User: A lone glycine sits amid the helical site on this target, the dimerisation/phosphoacceptor domain-containing protein of an Acidobacteriota signal transduction histidine kinase. I have a nanobody to edit against it.

Target: MTSSLAARPGVCRGNLDEQGSRVPADATDLTALFHRLNNQLGVILAHAELLQVRAGDEQSRSRASEVVRGALDALTTTREIREQWEGSRPSKE

Starting nanobody: EVQLVESGGGLVQAGGSLRLSCVASGIDYDSYQMAWYRQPPGNERDWVATILPDGSVYADSVKGRFTVSRDNAKNTLYLQMNSLEPEDTATYYCWDNWDQIWGQGTLVTVSS

Co-folded model of the target and the binder:
């Protein structure tokens, strides 16, 4: 009826789901999640950079700069996590 | 490993146009955020524009004059620069968010 995808189960075509055993963390799901996270951080970074260039005072500019740095750090951390996860992935046949 | 190579810079008179290219190798380019930055002589690197999956964002100083676009078949990011002003003089760099890699830069000089 409704897609139960938010409940997680149902994304499903090389992996899915009805009620058999599902993998608890699907490698396909993690790959898509890395792309999604990168895109979200990219949106955050781009708008923080826009706020930084538009800042009308030093406090606002400093806060925008902290968000830029935080987004860049998060992108780096995400890459490190992705690389560790890929290096240790179990087989998925 | 990802590499980014910018090209297309040069000397142009104010009011003129240039198109910069950034060729990416070592990645599958379809969904990565990429951006252009520039470093005016003697100054810090400034953000110019970012291409996102759902659109593009521009610094106010270039909005309406610059357009970022990409050609996924060629793994190439473009920056079309129109109505150039002397203040646009800088080394232009591309950057990708997937591996946080910079290119080596291409120099644009806009003369009065």
């Amino acid at each position: 009826m409704t897609s139960s995808l938010a409940a997680r189960p149902g994304v499903c075509r090389g992996n899915l789901d009805e009620q058999g055993s599902r993998v608890p963390a699907d490698a396909t799901d993690l790959t898509a999640l890395f792309h999604r996270l990168n895109n979200q951080l990219g949106v955050i970074l781009a708008h923080a950079e826009l706020l930084q260039v538009r800042a009308g005072d030093e406090q606002s500019r400093s806060r925008a700069s902290e968000v830029v740095r935080g987004a860049l750090d998060a992108l780096t951390t995400t890459r490190e996590i992705r690389e560790q996860w890929e290096g240790s992935r179990p087989s998925k046949e | 490993e990802v590499q980014l190579v910018e090209s297309g810079g040069g000397l142009v008179q104010a009011g003129g146009s240039l198109r910069l290219s950034c060729v990416a190798s070592g990645i599958d380019y379809d969904s990565y955020q990429m951006a252009w930055y520039r470093q005016p002589p003697g100054n810090e690197r400034d953000w110019v524009a970012t291409i996102l999956p759902d659109g593009s964002v521009y610094a106010d100083s270039v909005k309406g004059r610059f357009t970022v676009s990409r050609d996924n078949a060629k793994n190439t990011l473009y920056l079309q620069m129109n109505s150039l002003e002397p203040e646009d003089t800088a080394t232009y760099y591309c950057w990708d968010n997937w591996d946080q890699i910079w290119g080596q830069g291409t120099l644009v000089t806009v003369s009065s």

Reply: All structures and outcomes here are predictions, with no binding measurements behind them. Numbering runs sequentially along each chain, without an antibody scheme. Each round is compared with the parent, the best design so far.

User: Binder N97, in CDR3, hydrogen-bonds with target N38 and rests on L75. After N97F, does predicted binding go down?

Reply: Yes, it goes down. The phenylalanine keeps a backbone bond to target N38 and reaches G42, L45 and L75, but its bulk may crowd the loop. The parent stays.

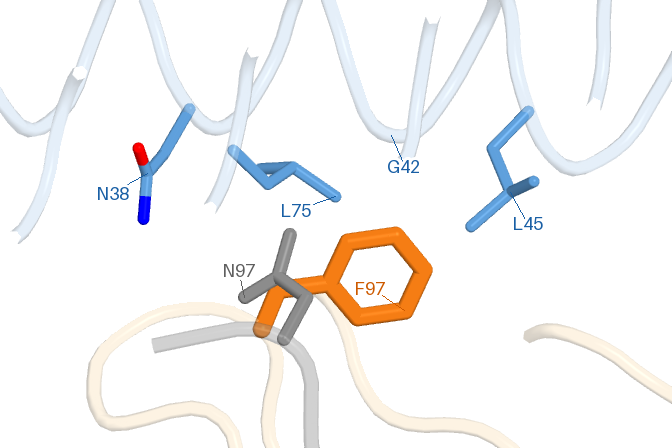
N97F with target N38, G42, L45 and L75; close-ups show old side chains gray, new ones orange and target residues blue. These views use one predicted model apiece and draw its polar contacts as dashes; only those that persist from model to model count as bonds in the text.

User: Next is Y32Q/L52V/P53R/W98V. Binder Y32 and P53 graze target H35 and N39, L52 lies on V43 and A46, and W98 covers F34, H35, N38 and R82. True or false: this would favor binding.

Reply: False; it is predicted to disfavor binding strongly, and no reliable pose emerges. Losing the broad tryptophan ring is a plausible cause, but the edits cannot be separated.

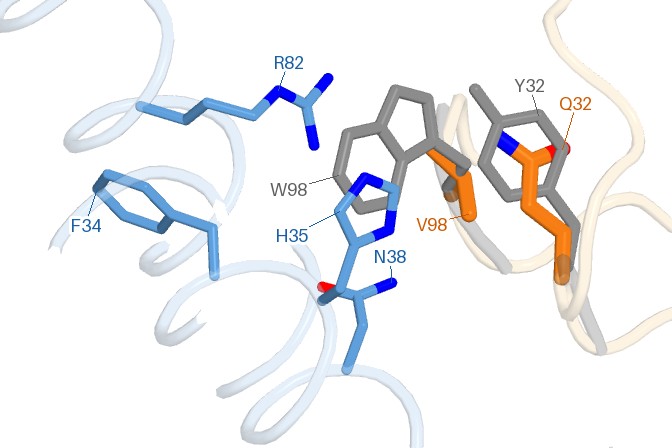
W98V and Y32Q overlaid on the parent's pose, with target F34, H35, N38 and R82.

User: Binder T50, in CDR2, sits against target A46. What is the predicted effect of T50P?

Reply: Negative. Proline still meets target A46, so the contacts don't explain it. Losing threonine's hydroxyl or backbone NH may unsettle the strand.

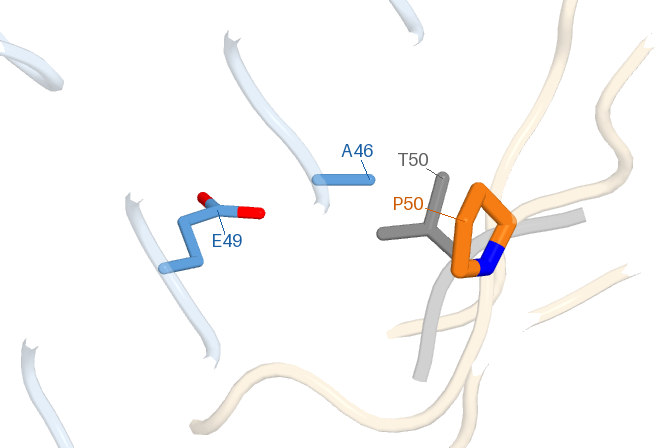
T50P with target A46 and E49.

User: Binder Q100, in CDR3, leans on target L75 and R79 and hydrogen-bonds to R79. Does Q100Y improve or worsen predicted binding?

Reply: It worsens it greatly, leaving the model unsure how the nanobody docks. A long, rigid ring may be too large here.

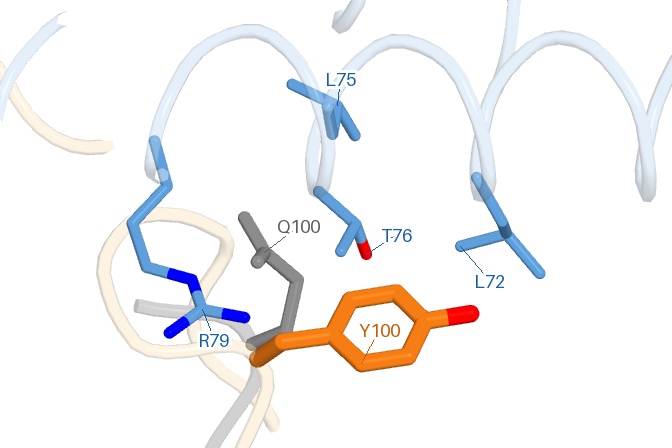
Q100Y overlaid on the parent's pose, with target L72, L75, T76 and R79.

User: Consider Y32D/T50G/L52K/Y58H. Binder T50 and L52 cover target A46, L52 also meets V43, and the tyrosines brush H35 and L50. Does computed binding fall?

Reply: Yes, steeply, again without a dependable pose. Lysine on a nonpolar patch and glycine in a strand are both suspects, though neither is isolated.

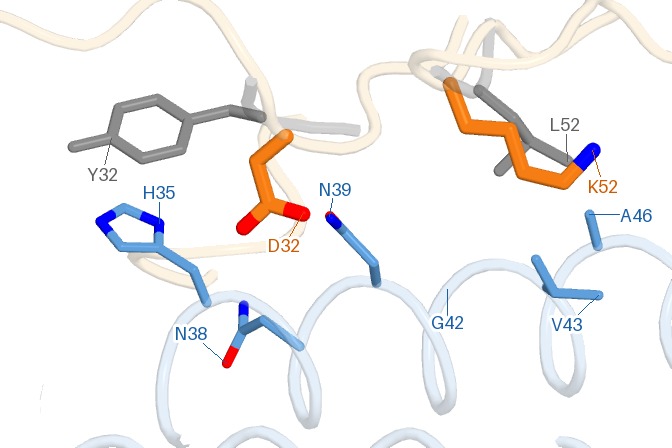
L52K and Y32D overlaid on the parent's pose, with target H35, V43 and A46.

User: N97G removes the binder side chain lying by target N38 and L75. True or false: it would favor binding.

Reply: True, as predicted, and it becomes the parent. The backbone bond to target N38 survives, while binder Q33 gains a bond to N38, L52 shifts from A46 to G42, and P53 settles on N39. Glycine probably lets the loops nestle closer to the helix.

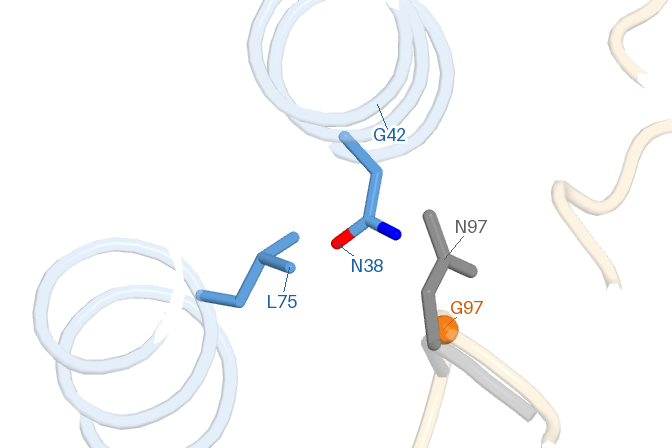
N97G with target N38, G42 and L75.

User: Binder T50 still rests on target A46. What is T50V expected to do to binding?

Reply: Harm, and a lot of it. Valine hardly reaches target A46, and binder W95 loses target L72. Since valine has nearly threonine's shape, the hydroxyl may matter, although it shows no bond to the target.

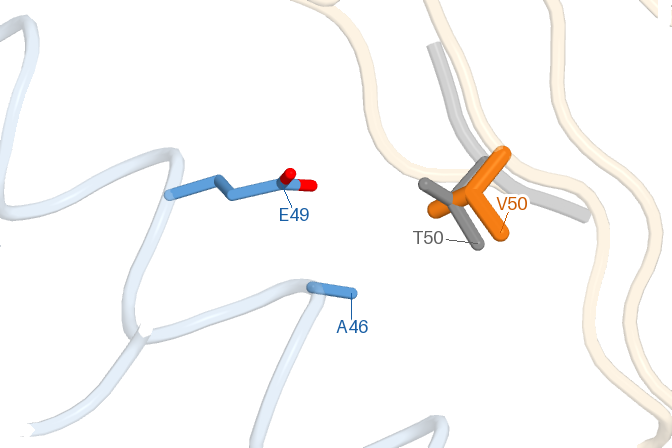
T50V with target A46 and E49.

User: Binder Q33, in CDR1, lies over target G42 and bonds to the backbone of N38. Is Q33F modelled as improving or worsening binding?

Reply: Improving it, so the edit is carried forward. The hydrogen bond goes, and the ring spreads across target N38, G42 and L75. Glycine leaves a shallow hollow that may suit a ring better than glutamine, though packing need not be the whole reason.

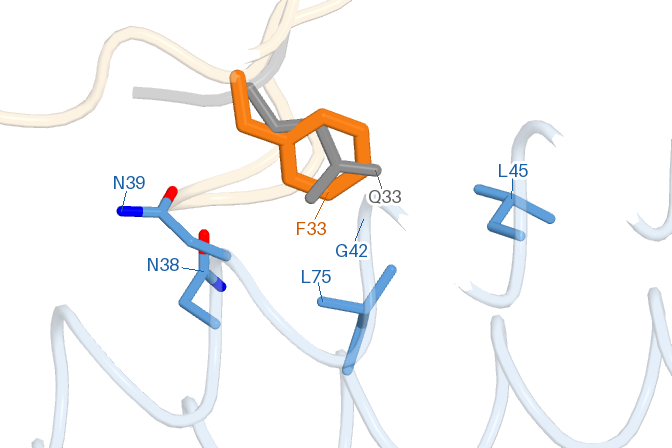
Q33F with target N38, G42 and L75.

User: Binder D99, in CDR3, forms a salt bridge with target R82 and lies near E83. Does D99T lower predicted binding?

Reply: No, it stays about level, and the parent keeps D99. Threonine only skims target R79. Losing the salt bridge may be offset by relieving the repulsion from target E83.

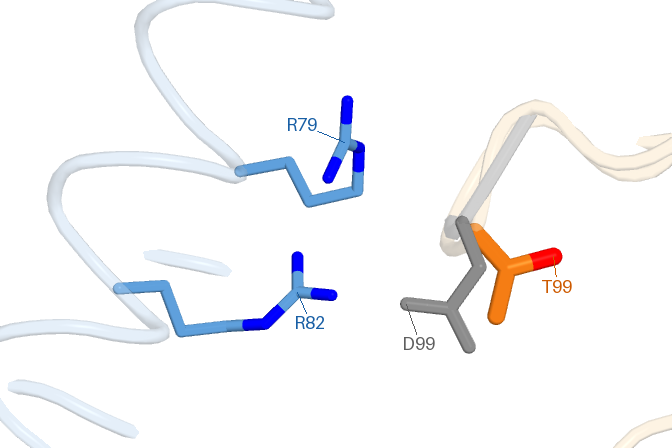
D99T with target R79 and R82.

User: Binder F33 spans target N38, G42 and L75. True or false: F33N would favor binding.

Reply: False; predicted binding is essentially unchanged, so F33 stays. Asparagine touches only target G42, and binder G97 loses its bond to N38. The contacts don't explain the tie, but the ring appears dispensable.

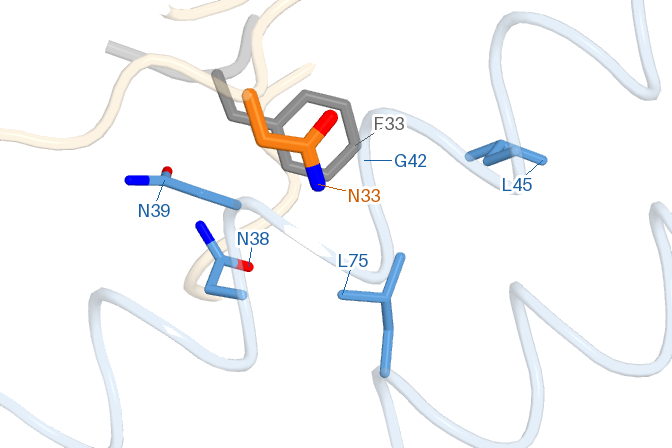
F33N with target N38, G42 and L75.

User: Take S31Y/W95F/W98Y/D99Y. Binder S31 grazes target H35 and N39, W95 lies on L45 and L72, W98 covers F34, H35, N38 and R82, and D99 pairs with R82. What is the computed effect on binding?

Reply: Strongly negative. Binder F95 finds no lasting contact, Y98 keeps its neighbors but loses the backbone bond to target R82, and the salt bridge goes. New CDR1 bonds to target H35 and N39 apparently cannot compensate for the combined CDR3 losses.

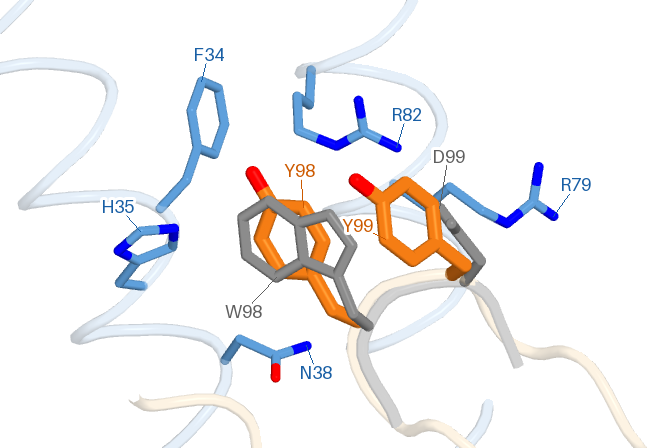
W98Y and D99Y with target F34, H35, N38, R79 and R82.

User: In Y32N/P53V/D54G/Q100I, binder Y32 and D54 start without steady contacts, P53 rests on target N39, and Q100 meets L75 and bonds to R79. Does this improve or worsen predicted binding?

Reply: It improves it, and all these edits enter the parent. Binder N32 bonds to target H35 and touches N38, while I100 fits against L75, T76 and R79. Binder V53 only brushes target N39, and G54 stays clear. The new bond and nonpolar packing may both help, but no single edit can take the credit.

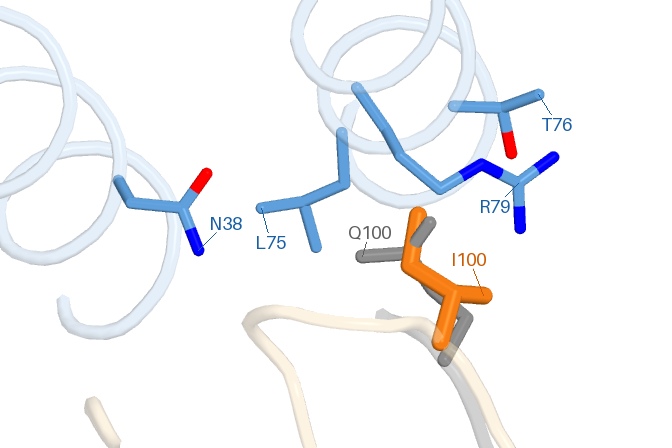
Q100I with target L75, T76 and R79.

User: T50F puts a ring where the binder's threonine meets target A46. Does modelled binding drop?

Reply: Yes, it drops. The ring reaches target L45, A46 and E49, but binder Y37 loses its bond to E49, and N32 and F33 come off N38. The extra bulk seems to displace existing contacts.

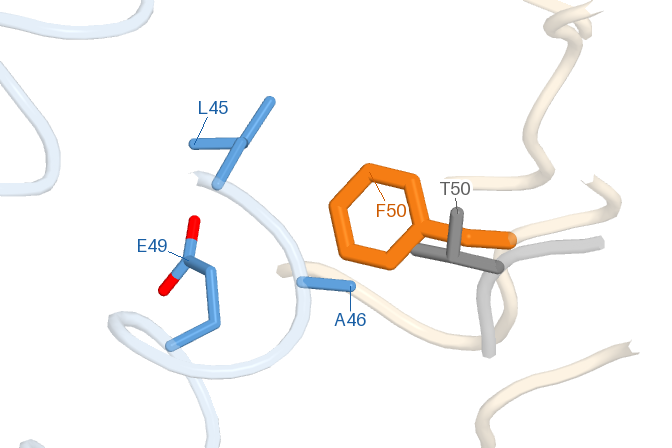
T50F with target L45, A46 and E49.

User: Now N32G/F33R/V53T/D99N. Binder N32 bonds to target H35, F33 covers N38, G42, L45 and L75, V53 skims N39, and D99 engages R79 and R82. True or false: this would favor binding.

Reply: False; the prediction is much worse. Binder G32 lets go of target H35, R33 bonds to N38 but leaves the leucines, and N99 lacks the salt bridge. Positions 33 and 99 each tolerated an earlier edit, so the cause may be the lost H35 bond, the added charge or the combination.

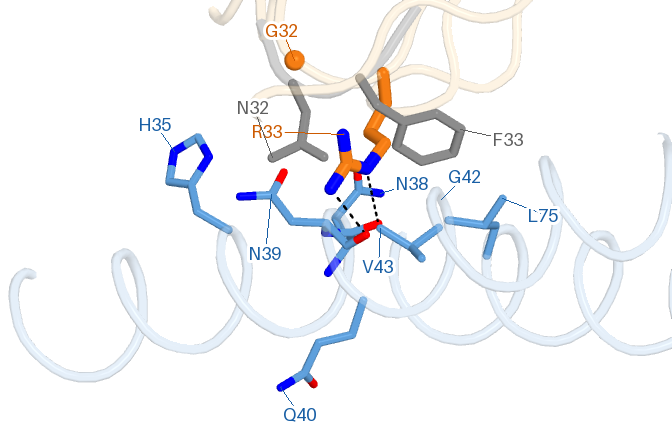
F33R and N32G with target H35, N38, N39, G42 and L75.

User: Binder G97 makes a backbone bond to target N38. What is the predicted effect of G97V?

Reply: Negative, severely so. Valine touches target L75, but the N38 bond disappears, as do the bonds from binder D30 and N32 to target H35. A branched side chain probably pries the loops off the helix, consistent with glycine faring best here.

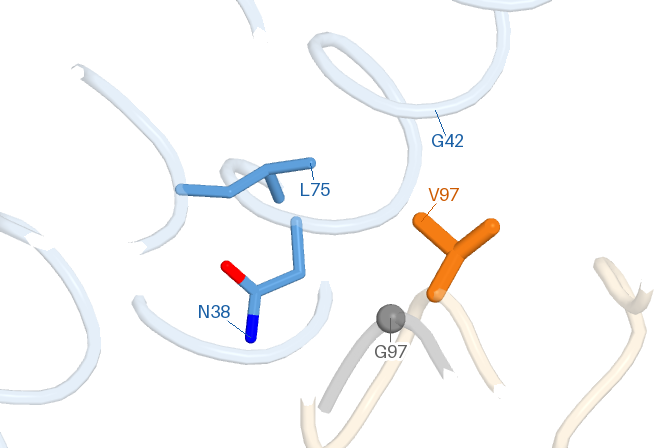
G97V with target N38, G42 and L75.

User: What about L52Y/G97D/W98R/I100L? Binder L52 lies on target G42 and V43, G97 bonds to N38, W98 spans F34, H35, N38 and R82, and I100 meets L75, T76 and R79. Does predicted binding improve or worsen?

Reply: It worsens sharply. Binder Y52 bonds to target H47 and D97 to N38, but L100 loses R79, and R98 abandons F34, H35 and N38 while sitting beside the like-charged R82. That repulsion and a filled position 97 are likely contributors, though not isolated here.

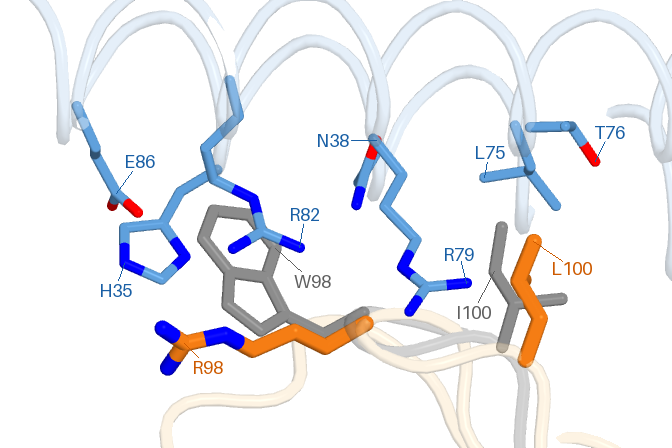
W98R and I100L with target H35, N38, L75, T76, R79 and R82.

User: T50L gives the binder a longer nonpolar side chain where threonine touches target A46. Does expected binding decline?

Reply: Yes, heavily. Leucine retains target A46, but binder N32 and F33 slip off target N38, and W47 off target V53. Threonine's small size and hydroxyl together may keep the nanobody seated.

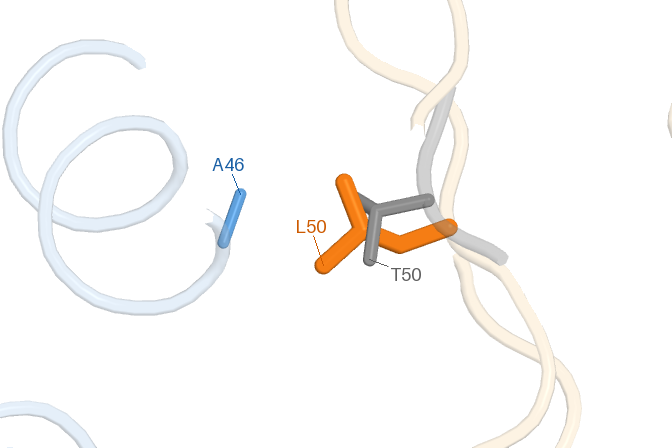
T50L with target A46.

User: Binder W98 covers target F34, H35, N38 and R82, with a backbone bond to R82. True or false: W98T would favor binding.

Reply: False; it is predicted to disfavor binding greatly. Threonine offers only a hydrogen bond to target N38, and binder D30 and N32 lose their bonds to H35. The large ring likely anchors this end of the interface and steadies CDR1.

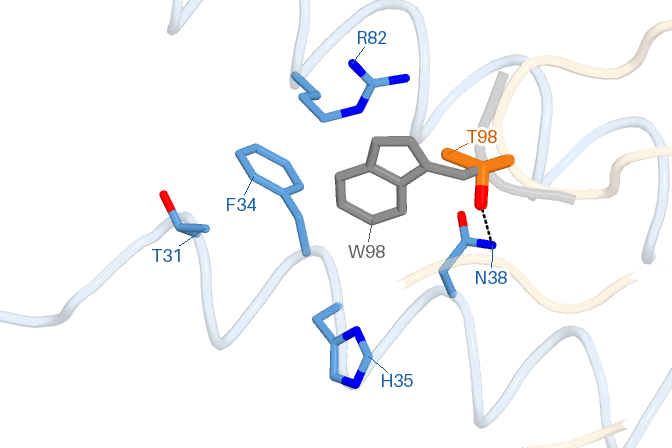
W98T with target F34, H35, N38 and R82.

User: Which design comes out best?

Reply: The one carrying Y32N/Q33F/P53V/D54G/N97G/Q100I. It is predicted to bind far better than the start, with a confidently modelled interface.

Final nanobody: EVQLVESGGGLVQAGGSLRLSCVASGIDYDSNFMAWYRQPPGNERDWVATILVGGSVYADSVKGRFTVSRDNAKNTLYLQMNSLEPEDTATYYCWDGWDIIWGQGTLVTVSS

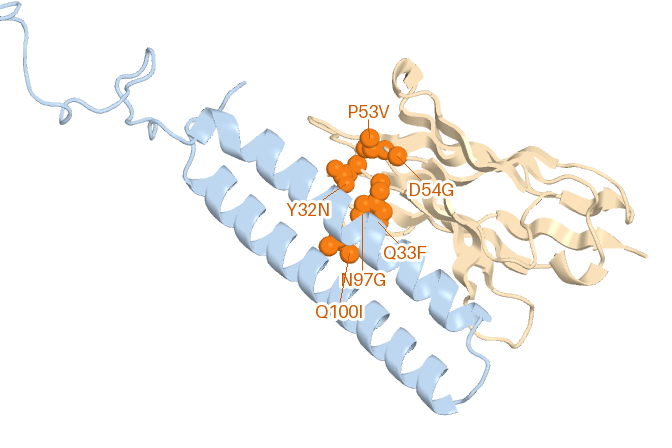
The whole final complex, target pale blue and binder pale orange, with side chains that differ from the start as orange spheres.

User: What does this target want from a binder?

Reply: The predictions favor tryptophan at binder 98, spread over target F34, H35, N38 and R82, and glycine at 97, whose backbone meets N38. They favor threonine at 50, against target A46, over proline, valine, leucine or phenylalanine. Over target G42, binder 33 does about equally well as phenylalanine or asparagine, and the salt bridge from 99 looks optional.

Binder N32 at target H35 and I100 along L75, T76 and R79 are supported only as part of a group. Binder W95 on target L45 and L72, and L52 on G42 and V43, supply nonpolar packing but are never edited alone. Framework Y37, W47 and D60 hold target E49, L50, V53 and R54, and remain untested.

The predictions argue against side chains at binder 97, tyrosine at 100, shrinking 98 and probably positive charge beside target R82. Extra contacts at one position often accompany a poorer overall fit.